Substitutions in a nanobody against a DUF2383 protein

The target is a DUF2383 domain-containing protein from Uliginosibacterium: MSLRAEADLIKAVALTLQHAITTSEQFQGSNPALRKFADREIKKNRSRLLKLGKRVPENIPPVRQLAIAPDNEQSYVRAMLRNHARLLELIEHGSGLPLSADIKRTMEALSSNANAERTFLYTMEKS

The starting binder is a 124-residue nanobody: QVQLQESGGGLVQAGGSLRLSCTVSGRDFKDGAMGWFRQAAGKGREFVAAMFWLYGAKYHTDSVKGRFTISKDSAKNTMYLQMNSLKPEDTAVYYCAHLSYYGNVRDSEGYDNWGQGTQVTVSS

A model of the two together, with the target as the first chain:
């Protein structure tokens, strides 16, 4: 087992959170519930990245601005569903690793929050 | 955990109004969805309305659209169901509930925390 396995997980999670921020920053739709969701995604994931940044190697490349921003509400919802699916996949893979206690707690909180947000996103997708 | 307490039920004549309240406490209750369900005698629990506390999106079953309105007061951590133009078929025990995990907001089986219920009786 390698110390790099935890660091690789943290880096992959951090990149996924950066994608969520960039996607939400580029969303220009006017649906009030989605606007509130996007604004909260930006704020909380910036806070999470600051905390995770203390545990990752320097030079995590910034997520480049999307070549095509989400151009409607449905494209935004689908992009965020894909993002959350990736996040949950990474956390599930990481559950088989010997993680430090604070990272394990962080991943569990991310997983719980991502599942609650998937409920909202699926509900918006079907509206 | 999330704890829920309903109030505001009672007896009312058809055409009348009631406002149900659900006081909510606990950590992270604002994540996920809040719902109202009702159960008439001898029947299963039926979806009435739901909302996402943080995002403001609201959903009502077709038979109550235009008559019932789900809302909240964030200062009081209280969810409401304003019920107008009540009909005898609205007679039921009304439950508030919280869905903290992944699930369908219209499906009672996904909700993991429930209030005790409050009786609403609509006479003709």
């Amino acid at each position: 087992m390698s110390l790099r396995a935890e660091a690789d997980l943290i880096k992959a999670v951090a990149l996924t959170l950066q994608h969520a921020i960039t996607t939400s920053e580029q969303f220009q739709g006017s649906n009030p519930a989605l606007r509130k969701f996007a604004d909260r995604e930006i704020k909380k994931n910036r806070s999470r990245l600051l905390k995770l940044g203390k545990r990752v190697p320097e030079n995590i490349p910034p997520v480049r601005q999307l070549a095509i921003a989400p151009d409607n509400e449905q494209s935004y919802v689908r992009a965020m569903l894909r993002n959350h699916a990736r996040l949950l996949e990474l956390i599930e893979h990481g559950s088989g690793l010997p993680l430090s206690a604070d990272i394990k707690r962080t991943m569990e909180a991310l997983s719980s929050n991502a599942n609650a947000e998937r409920t909202f996103l699926y509900t918006m997708e079907k509206s | 955990q999330v704890q829920l307490q309903e109030s505001g039920g009672g007896l009312v004549q058809a055409g009348g109004s009631l406002r149900l309240s659900c006081t909510v406490s606990g950590r992270d209750f604002k994540d996920g969805a809040m719902g109202w369900f009702r159960q008439a005698a001898g029947k299963g629990r039926e979806f009435v309305a739901a909302m996402f506390w943080l995002y403001g999106a609201k959903y009502h079953t077709d038979s109550v659209k235009g008559r019932f309105t789900i809302s909240k007061d964030s200062a009081k951590n209280t969810m409401y169901l304003q019920m107008n133009s009540l009909k005898p078929e609205d007679t039921a025990v009304y439950y508030c509930a919280h869905l903290s995990y992944y699930g369908n907001v219209r499906d009672s089986e996904g909700y993991d925390n429930w209030g005790q219920g409050t009786q609403v009786t609509v006479s003709s």

Residues are numbered sequentially along each chain, without an antibody numbering scheme. The site is almost entirely helical and spans two stretches of the target, Ala33 to Arg40 and Ser112 to Ser127. The binder meets it mainly through two loops, CDR2 (Phe52, Leu54, Tyr55, Tyr59) and CDR3 (Tyr101, Tyr102, Gly103).

All structures and outcomes here are computed predictions, not measurements. Each step makes substitutions in the parent sequence, meaning the best binder so far, and is compared with it.

Step 1. Problem: Is Tyr102→Phe any cause for concern? Solution: Yes, binding is predicted to worsen greatly. Tyr102 lies against the target's Asn115, Arg118, Thr119 and Tyr122, whereas the variant has no reliable bound position. Phenylalanine keeps the ring and loses only the hydroxyl, so the contacts do not explain so large a drop.

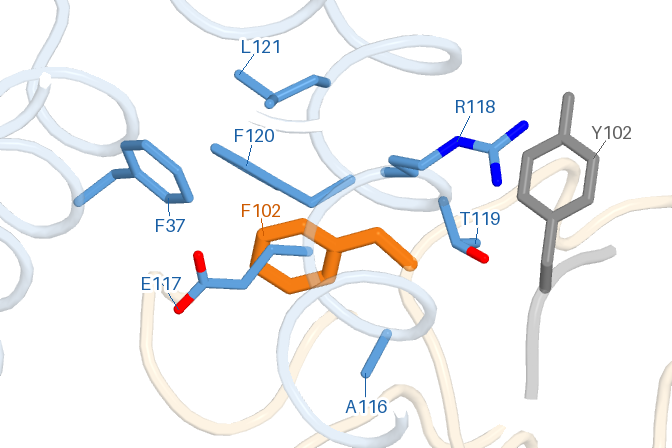
Tyr102→Phe is overlaid on the parent's pose, with the old side chain gray, the new one orange and target residues, including Arg118 and Thr119, blue. These views use one predicted model apiece and draw its polar contacts as dashes; some don't hold up in repeat predictions, and the text doesn't count them.

Step 2. Problem: Are Tyr55→Ser and Tyr102→Leu likely to reinforce the interaction? Solution: No, they are predicted to undermine it severely, leaving no convincing complex. Tyr55 covers a hydrophobic target patch of Ala33, Phe37 and Phe120. Small, polar serine probably cannot do the same, though position 102 also loses its ring.

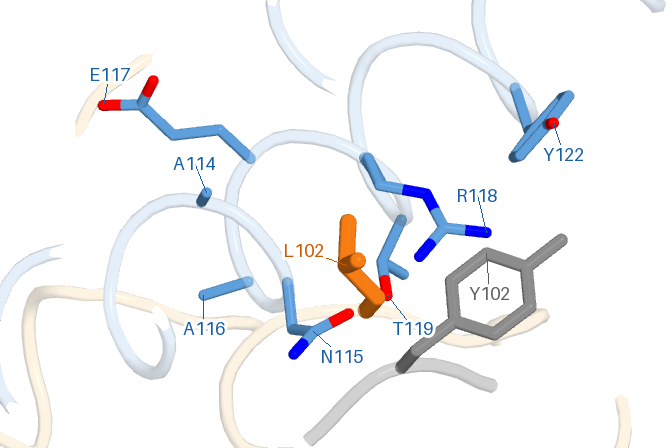
Tyr102→Leu is overlaid on the parent's pose near target Asn115, Arg118 and Tyr122.

Step 3. Problem: Could you say whether Leu99→Trp hurts the interaction? Solution: Yes, it is expected to hurt badly. Leu99 in CDR3 only grazes target Thr119, and the variant cannot be placed reliably. There may be too little room for tryptophan's double ring.

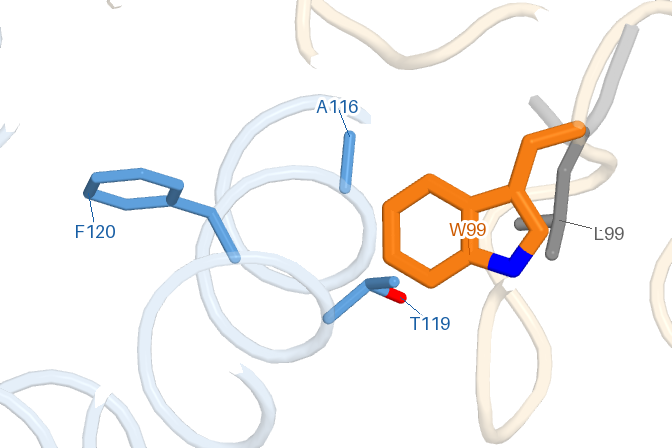
Leu99→Trp is overlaid on the parent's pose near target Ala116, Thr119 and Phe120.

Step 4. Problem: Indicate whether combining Tyr55→His, Tyr102→Leu and Gly103→Pro raises, lowers or preserves binding. Solution: It sharply lowers predicted binding, and no dependable complex emerges. Two packing tyrosines go, and rigid proline may disturb the backbone hydrogen bond from Gly103 to target Thr119. Their effects cannot be separated.

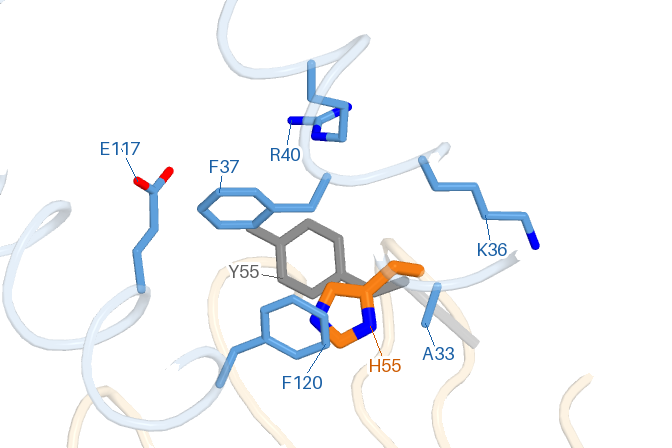
Tyr55→His is overlaid on the parent's pose near target Ala33, Phe37 and Phe120.

Step 5. Problem: Is Tyr102→Asp likely to harm binding? Solution: Yes, the predicted harm is large. Aspartate could in principle pair with target Arg118, but the variant finds no clear placement. Its short side chain probably cannot replace the ring's packing against Arg118, Thr119 and Tyr122.

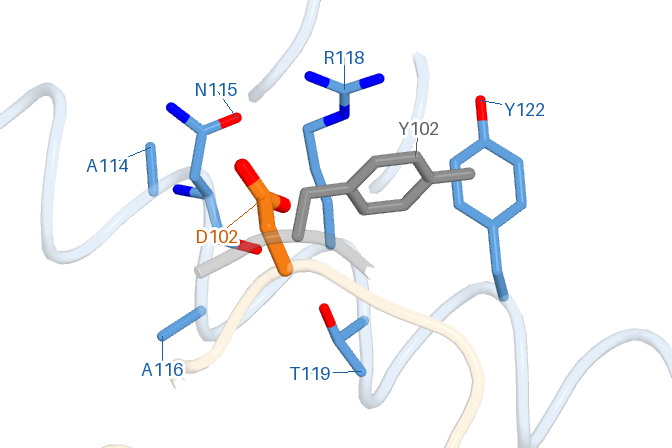
Tyr102→Asp is overlaid on the parent's pose near target Arg118, Thr119 and Tyr122.

Step 6. Problem: Should Leu99→Glu with Tyr102→Gln worry us? Solution: Yes, modelled binding is far worse, and the bound arrangement becomes uncertain. A charge replaces the leucine near target Thr119, and a flexible amide replaces the ring beside target Tyr122. Either loss of nonpolar surface could be responsible.

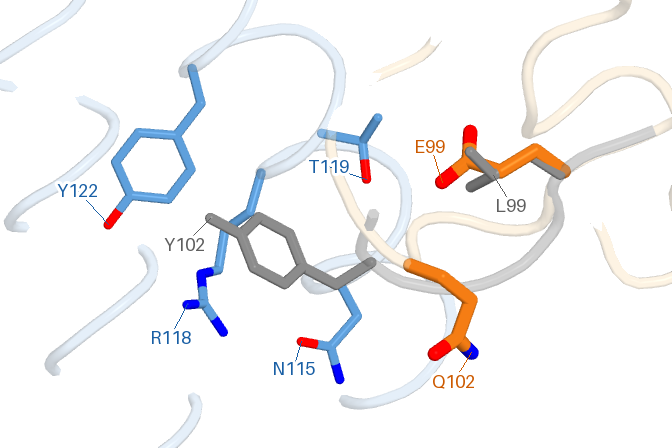
Tyr102→Gln and Leu99→Glu are overlaid on the parent's pose near target Thr119 and Tyr122.

Step 7. Problem: Is the interaction likely to be reinforced by Tyr55→Val and Gly103→Ala? Solution: No, it is predicted to weaken greatly, with no trustworthy placement. Valine is hydrophobic but may be too short to reach target Phe37 and Phe120. Alanine may also crowd the spot where Gly103 bonds to target Thr119.

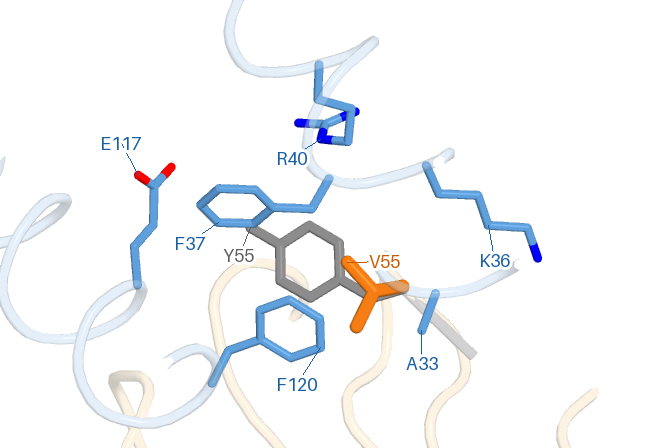
Tyr55→Val is overlaid on the parent's pose near target Phe37 and Phe120.

Step 8. Problem: Can you tell whether Ser100→His and Val105→Ile hurt the interaction? Solution: They are predicted to help. In CDR3, Ser100 only brushes target Ala116, while the longer histidine hydrogen-bonds to target Ser112. Isoleucine, one carbon larger than valine, turns a glancing contact with target Thr123 into packing. Either may contribute, and both enter the parent sequence.

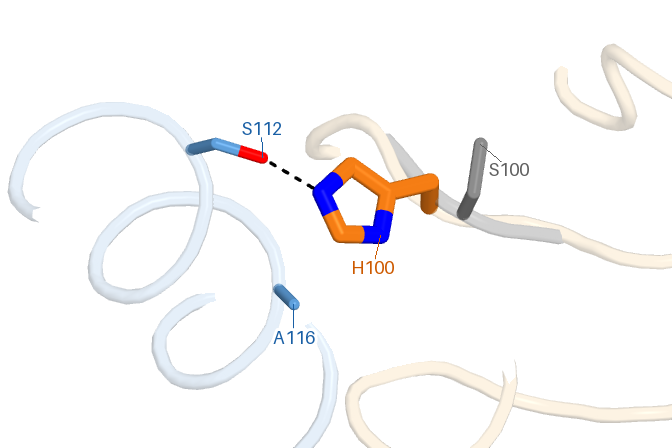
Ser100→His is shown with target Ser112 and Ala116.

Step 9. Problem: Indicate whether Phe52→Leu, Leu54→Ile and Tyr102→Trp together raise, lower or preserve binding. Solution: They lower computed binding greatly, leaving no credible complex. Phe52 rests on target Thr119, Phe120 and Thr123, Leu54 on target Arg40, and Tyr102 on target Arg118, Thr119 and Tyr122. All three replacements are hydrophobic, which suggests that shape matters too.

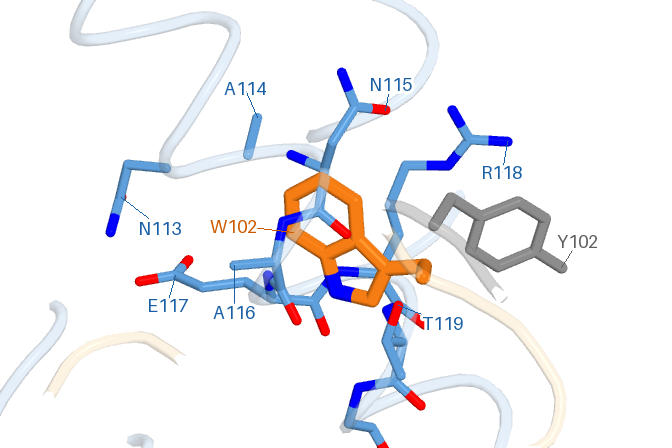
Tyr102→Trp is overlaid on the parent's pose near target Asn115, Arg118 and Thr119.

Step 10. Problem: Is Tyr102→Phe likely to be harmful in the current parent sequence? Solution: No, it is predicted to be beneficial, and it is carried forward. Phenylalanine keeps tyrosine's contacts with target Arg118, Thr119 and Tyr122, so these do not explain the gain. Only His100 and Ile105 distinguish this variant from that of step 1, and their added contacts may steady the loop.

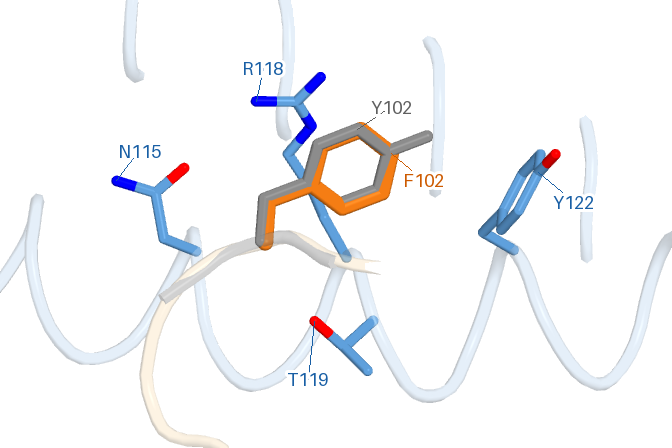
Tyr102→Phe is shown with target Asn115, Arg118, Thr119 and Tyr122.

Step 11. Problem: Is there reason to worry about Tyr55→Ala with Phe102→Ser? Solution: Yes, predicted binding falls steeply, and the binder has no settled position. Tyr55 now lies against target Ala33, Lys36, Phe37 and Phe120, while Phe102 meets target Arg118, Thr119 and Tyr122. Two small side chains probably leave both patches uncovered.

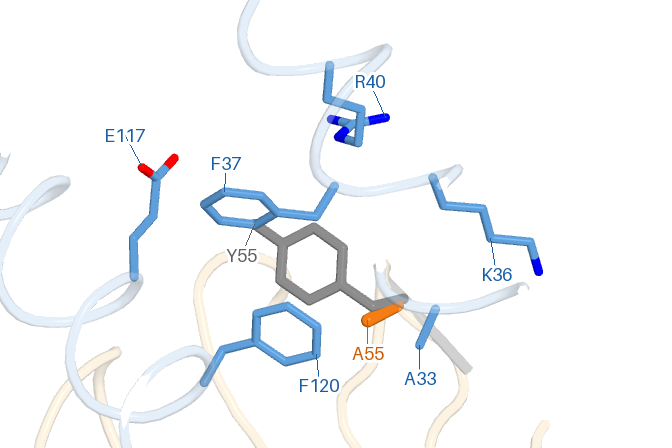
Tyr55→Ala is overlaid on the parent's pose near target Lys36, Phe37 and Phe120.

Step 12. Problem: Are Asp31→Glu, Tyr101→Asn and Asp107→Arg likely to reinforce the interaction? Solution: Yes, the modelled interaction is reinforced. Asp31 in CDR1 hardly reaches target Asn113, but the longer glutamate lies against it and forms a hydrogen bond. Asn101 keeps the backbone hydrogen bond to target Thr119, and position 107 makes no lasting contact before or after. The binder's His100 also gains packing against target Ala116. No substitution is tested alone, and all three join the parent sequence.

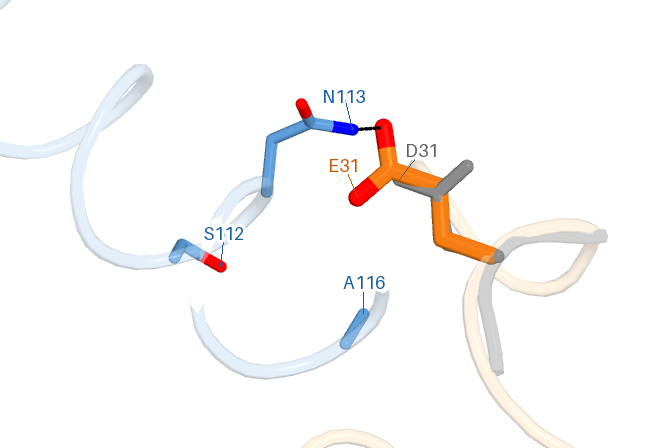
Asp31→Glu is shown with target Ser112, Asn113 and Ala116.

Step 13. Problem: Could you say whether Phe52→Leu, Tyr59→Phe and Gly103→Leu hurt the interaction? Solution: Yes, the expected damage is severe, with no reliable complex. Phe52 and Tyr59 both lean on target Thr123, and Gly103 bonds through its backbone to target Thr119. Losing the ring at 52 or adding bulk at 103 could each spoil the fit.

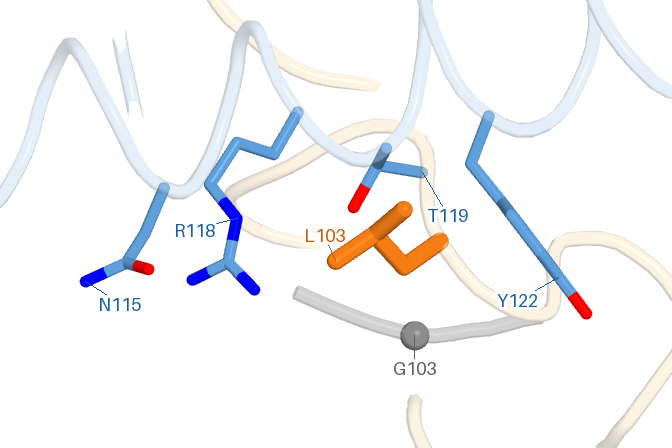
Gly103→Leu is overlaid on the parent's pose near target Thr119 and Tyr122.

Step 14. Problem: Indicate whether Phe52→Asn raises, lowers or preserves binding. Solution: It lowers predicted binding greatly. Phenylalanine spans target Thr119, Phe120 and Thr123, but asparagine retains only Phe120, and the binder's His100 loses its packing against target Ala116. This lone substitution suggests that the patch needs a broad, nonpolar partner.

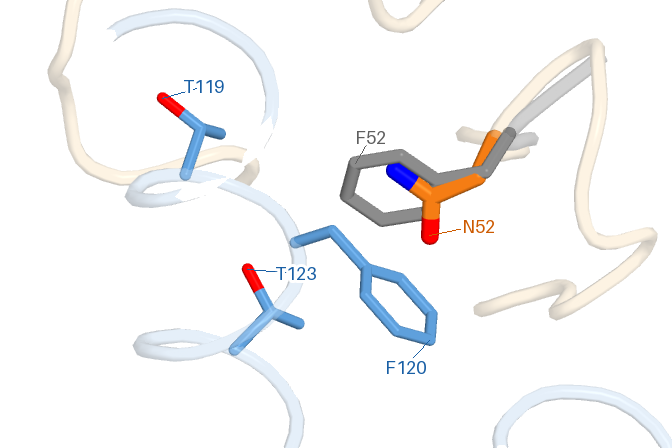
Phe52→Asn is shown with target Thr119, Phe120 and Thr123.

Step 15. Problem: Are Gly32→Tyr and Tyr59→Asn likely to harm binding? Solution: Yes, they are predicted to be harmful. Gly32 in CDR1 only skims target Ala116, whereas tyrosine packs there and hydrogen-bonds to target Ser112. However, the binder's His100 loses its hydrogen bonds to both residues and its packing against Ala116, suggesting competition for one spot. Asn59 also gives up most of tyrosine's contact with target Thr123.

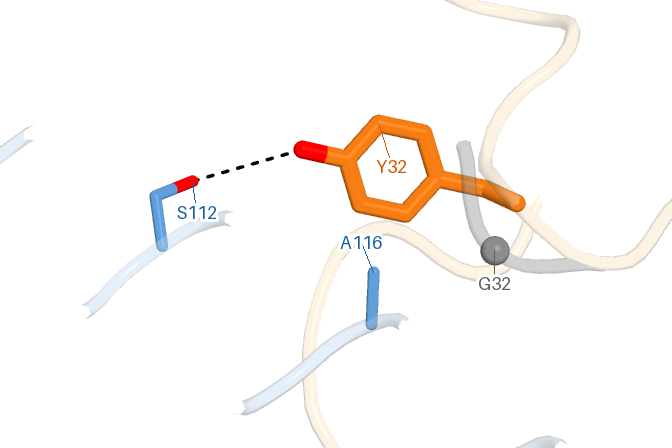
Gly32→Tyr is shown with target Ser112 and Ala116.

Step 16. Problem: Should Tyr59→Arg be a concern? Solution: No, predicted binding stays about the same. Like tyrosine, arginine lies against target Thr123, probably using its long carbon chain. It adds a hydrogen bond to that residue's backbone without clear benefit, so the parent sequence keeps Tyr59.

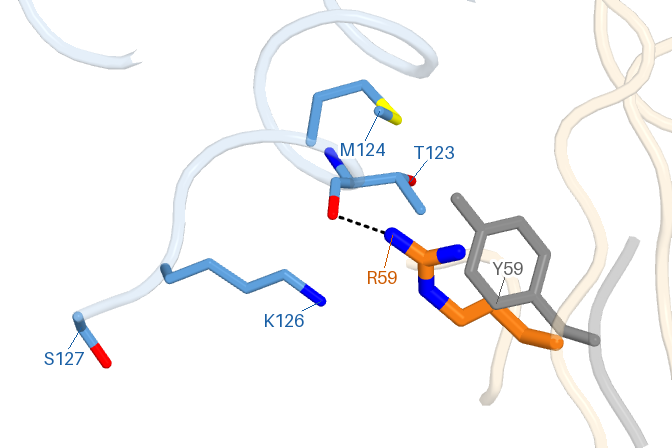
Tyr59→Arg is shown with target Thr123, Met124, Lys126 and Ser127.

Step 17. Problem: Is the interaction likely to be reinforced by His100→Leu and Phe102→Asp? Solution: No, it is predicted to weaken. Leu100 loses histidine's hydrogen bonds to target Ser112 and Ala116 and only brushes the surface. Asp102 forms a salt bridge with target Arg118 but gives up the ring's packing. The new charge pair apparently cannot offset the combined losses.

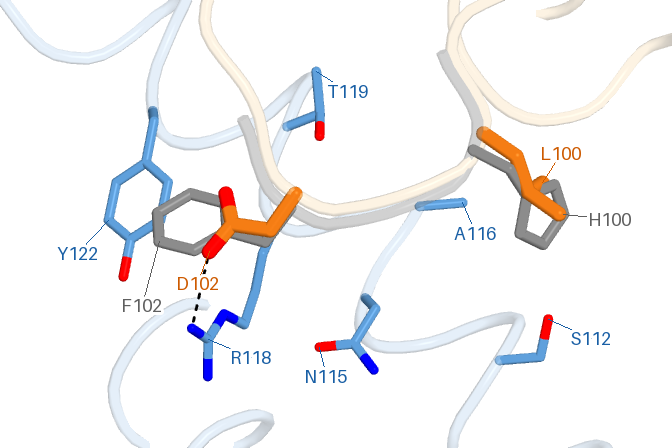
Phe102→Asp and His100→Leu are shown with target Ser112, Ala116, Arg118 and Tyr122.

The best design is the parent sequence from step 12, carrying Asp31→Glu, Ser100→His, Tyr101→Asn, Tyr102→Phe, Val105→Ile and Asp107→Arg. It is predicted to bind far better than the start, with a confidently modelled interface.

Its sequence is: QVQLQESGGGLVQAGGSLRLSCTVSGRDFKEGAMGWFRQAAGKGREFVAAMFWLYGAKYHTDSVKGRFTISKDSAKNTMYLQMNSLKPEDTAVYYCAHLHNFGNIRRSEGYDNWGQGTQVTVSS

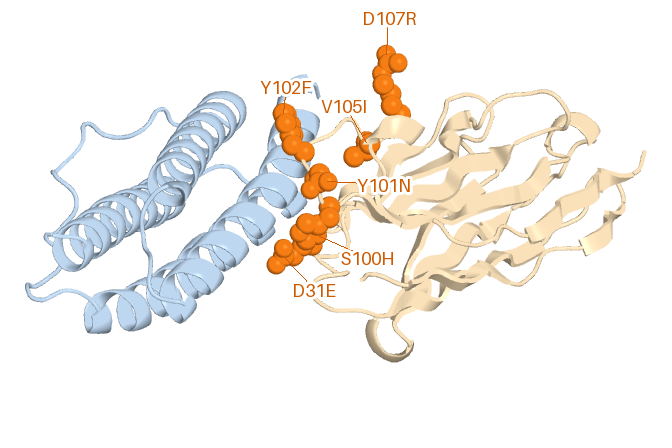
The final complex shows the target in pale blue, the binder in pale orange and the side chains that differ from the start as orange spheres.

Against this target, the predictions favor three aromatic side chains on the binder: Phe52 over target Thr119, Phe120 and Thr123; Tyr55 over the patch around target Phe37; and Phe102 against target Arg118, Thr119 and Tyr122. Phenylalanine outperforms tyrosine at 102 only once His100 and Ile105 are present. Binder positions 101 and 103 hold target Thr119 through backbone hydrogen bonds, which tyrosine or asparagine can supply at 101 and glycine supplies at 103.

Around this core, the favored designs have side chains long enough to reach the helix: His100 to target Ser112 and Ala116, Glu31 to target Asn113, and Ile105 to target Thr123, although each arrives with other substitutions. Leu54 stays against target Arg40, and position 59 accepts tyrosine or arginine. The predictions disfavor asparagine at 52, tryptophan at 99 and aspartate at 102. On the weaker evidence of combined substitutions, they also argue against shrinking Tyr55, replacing Gly103 or crowding His100 with a large residue at 32.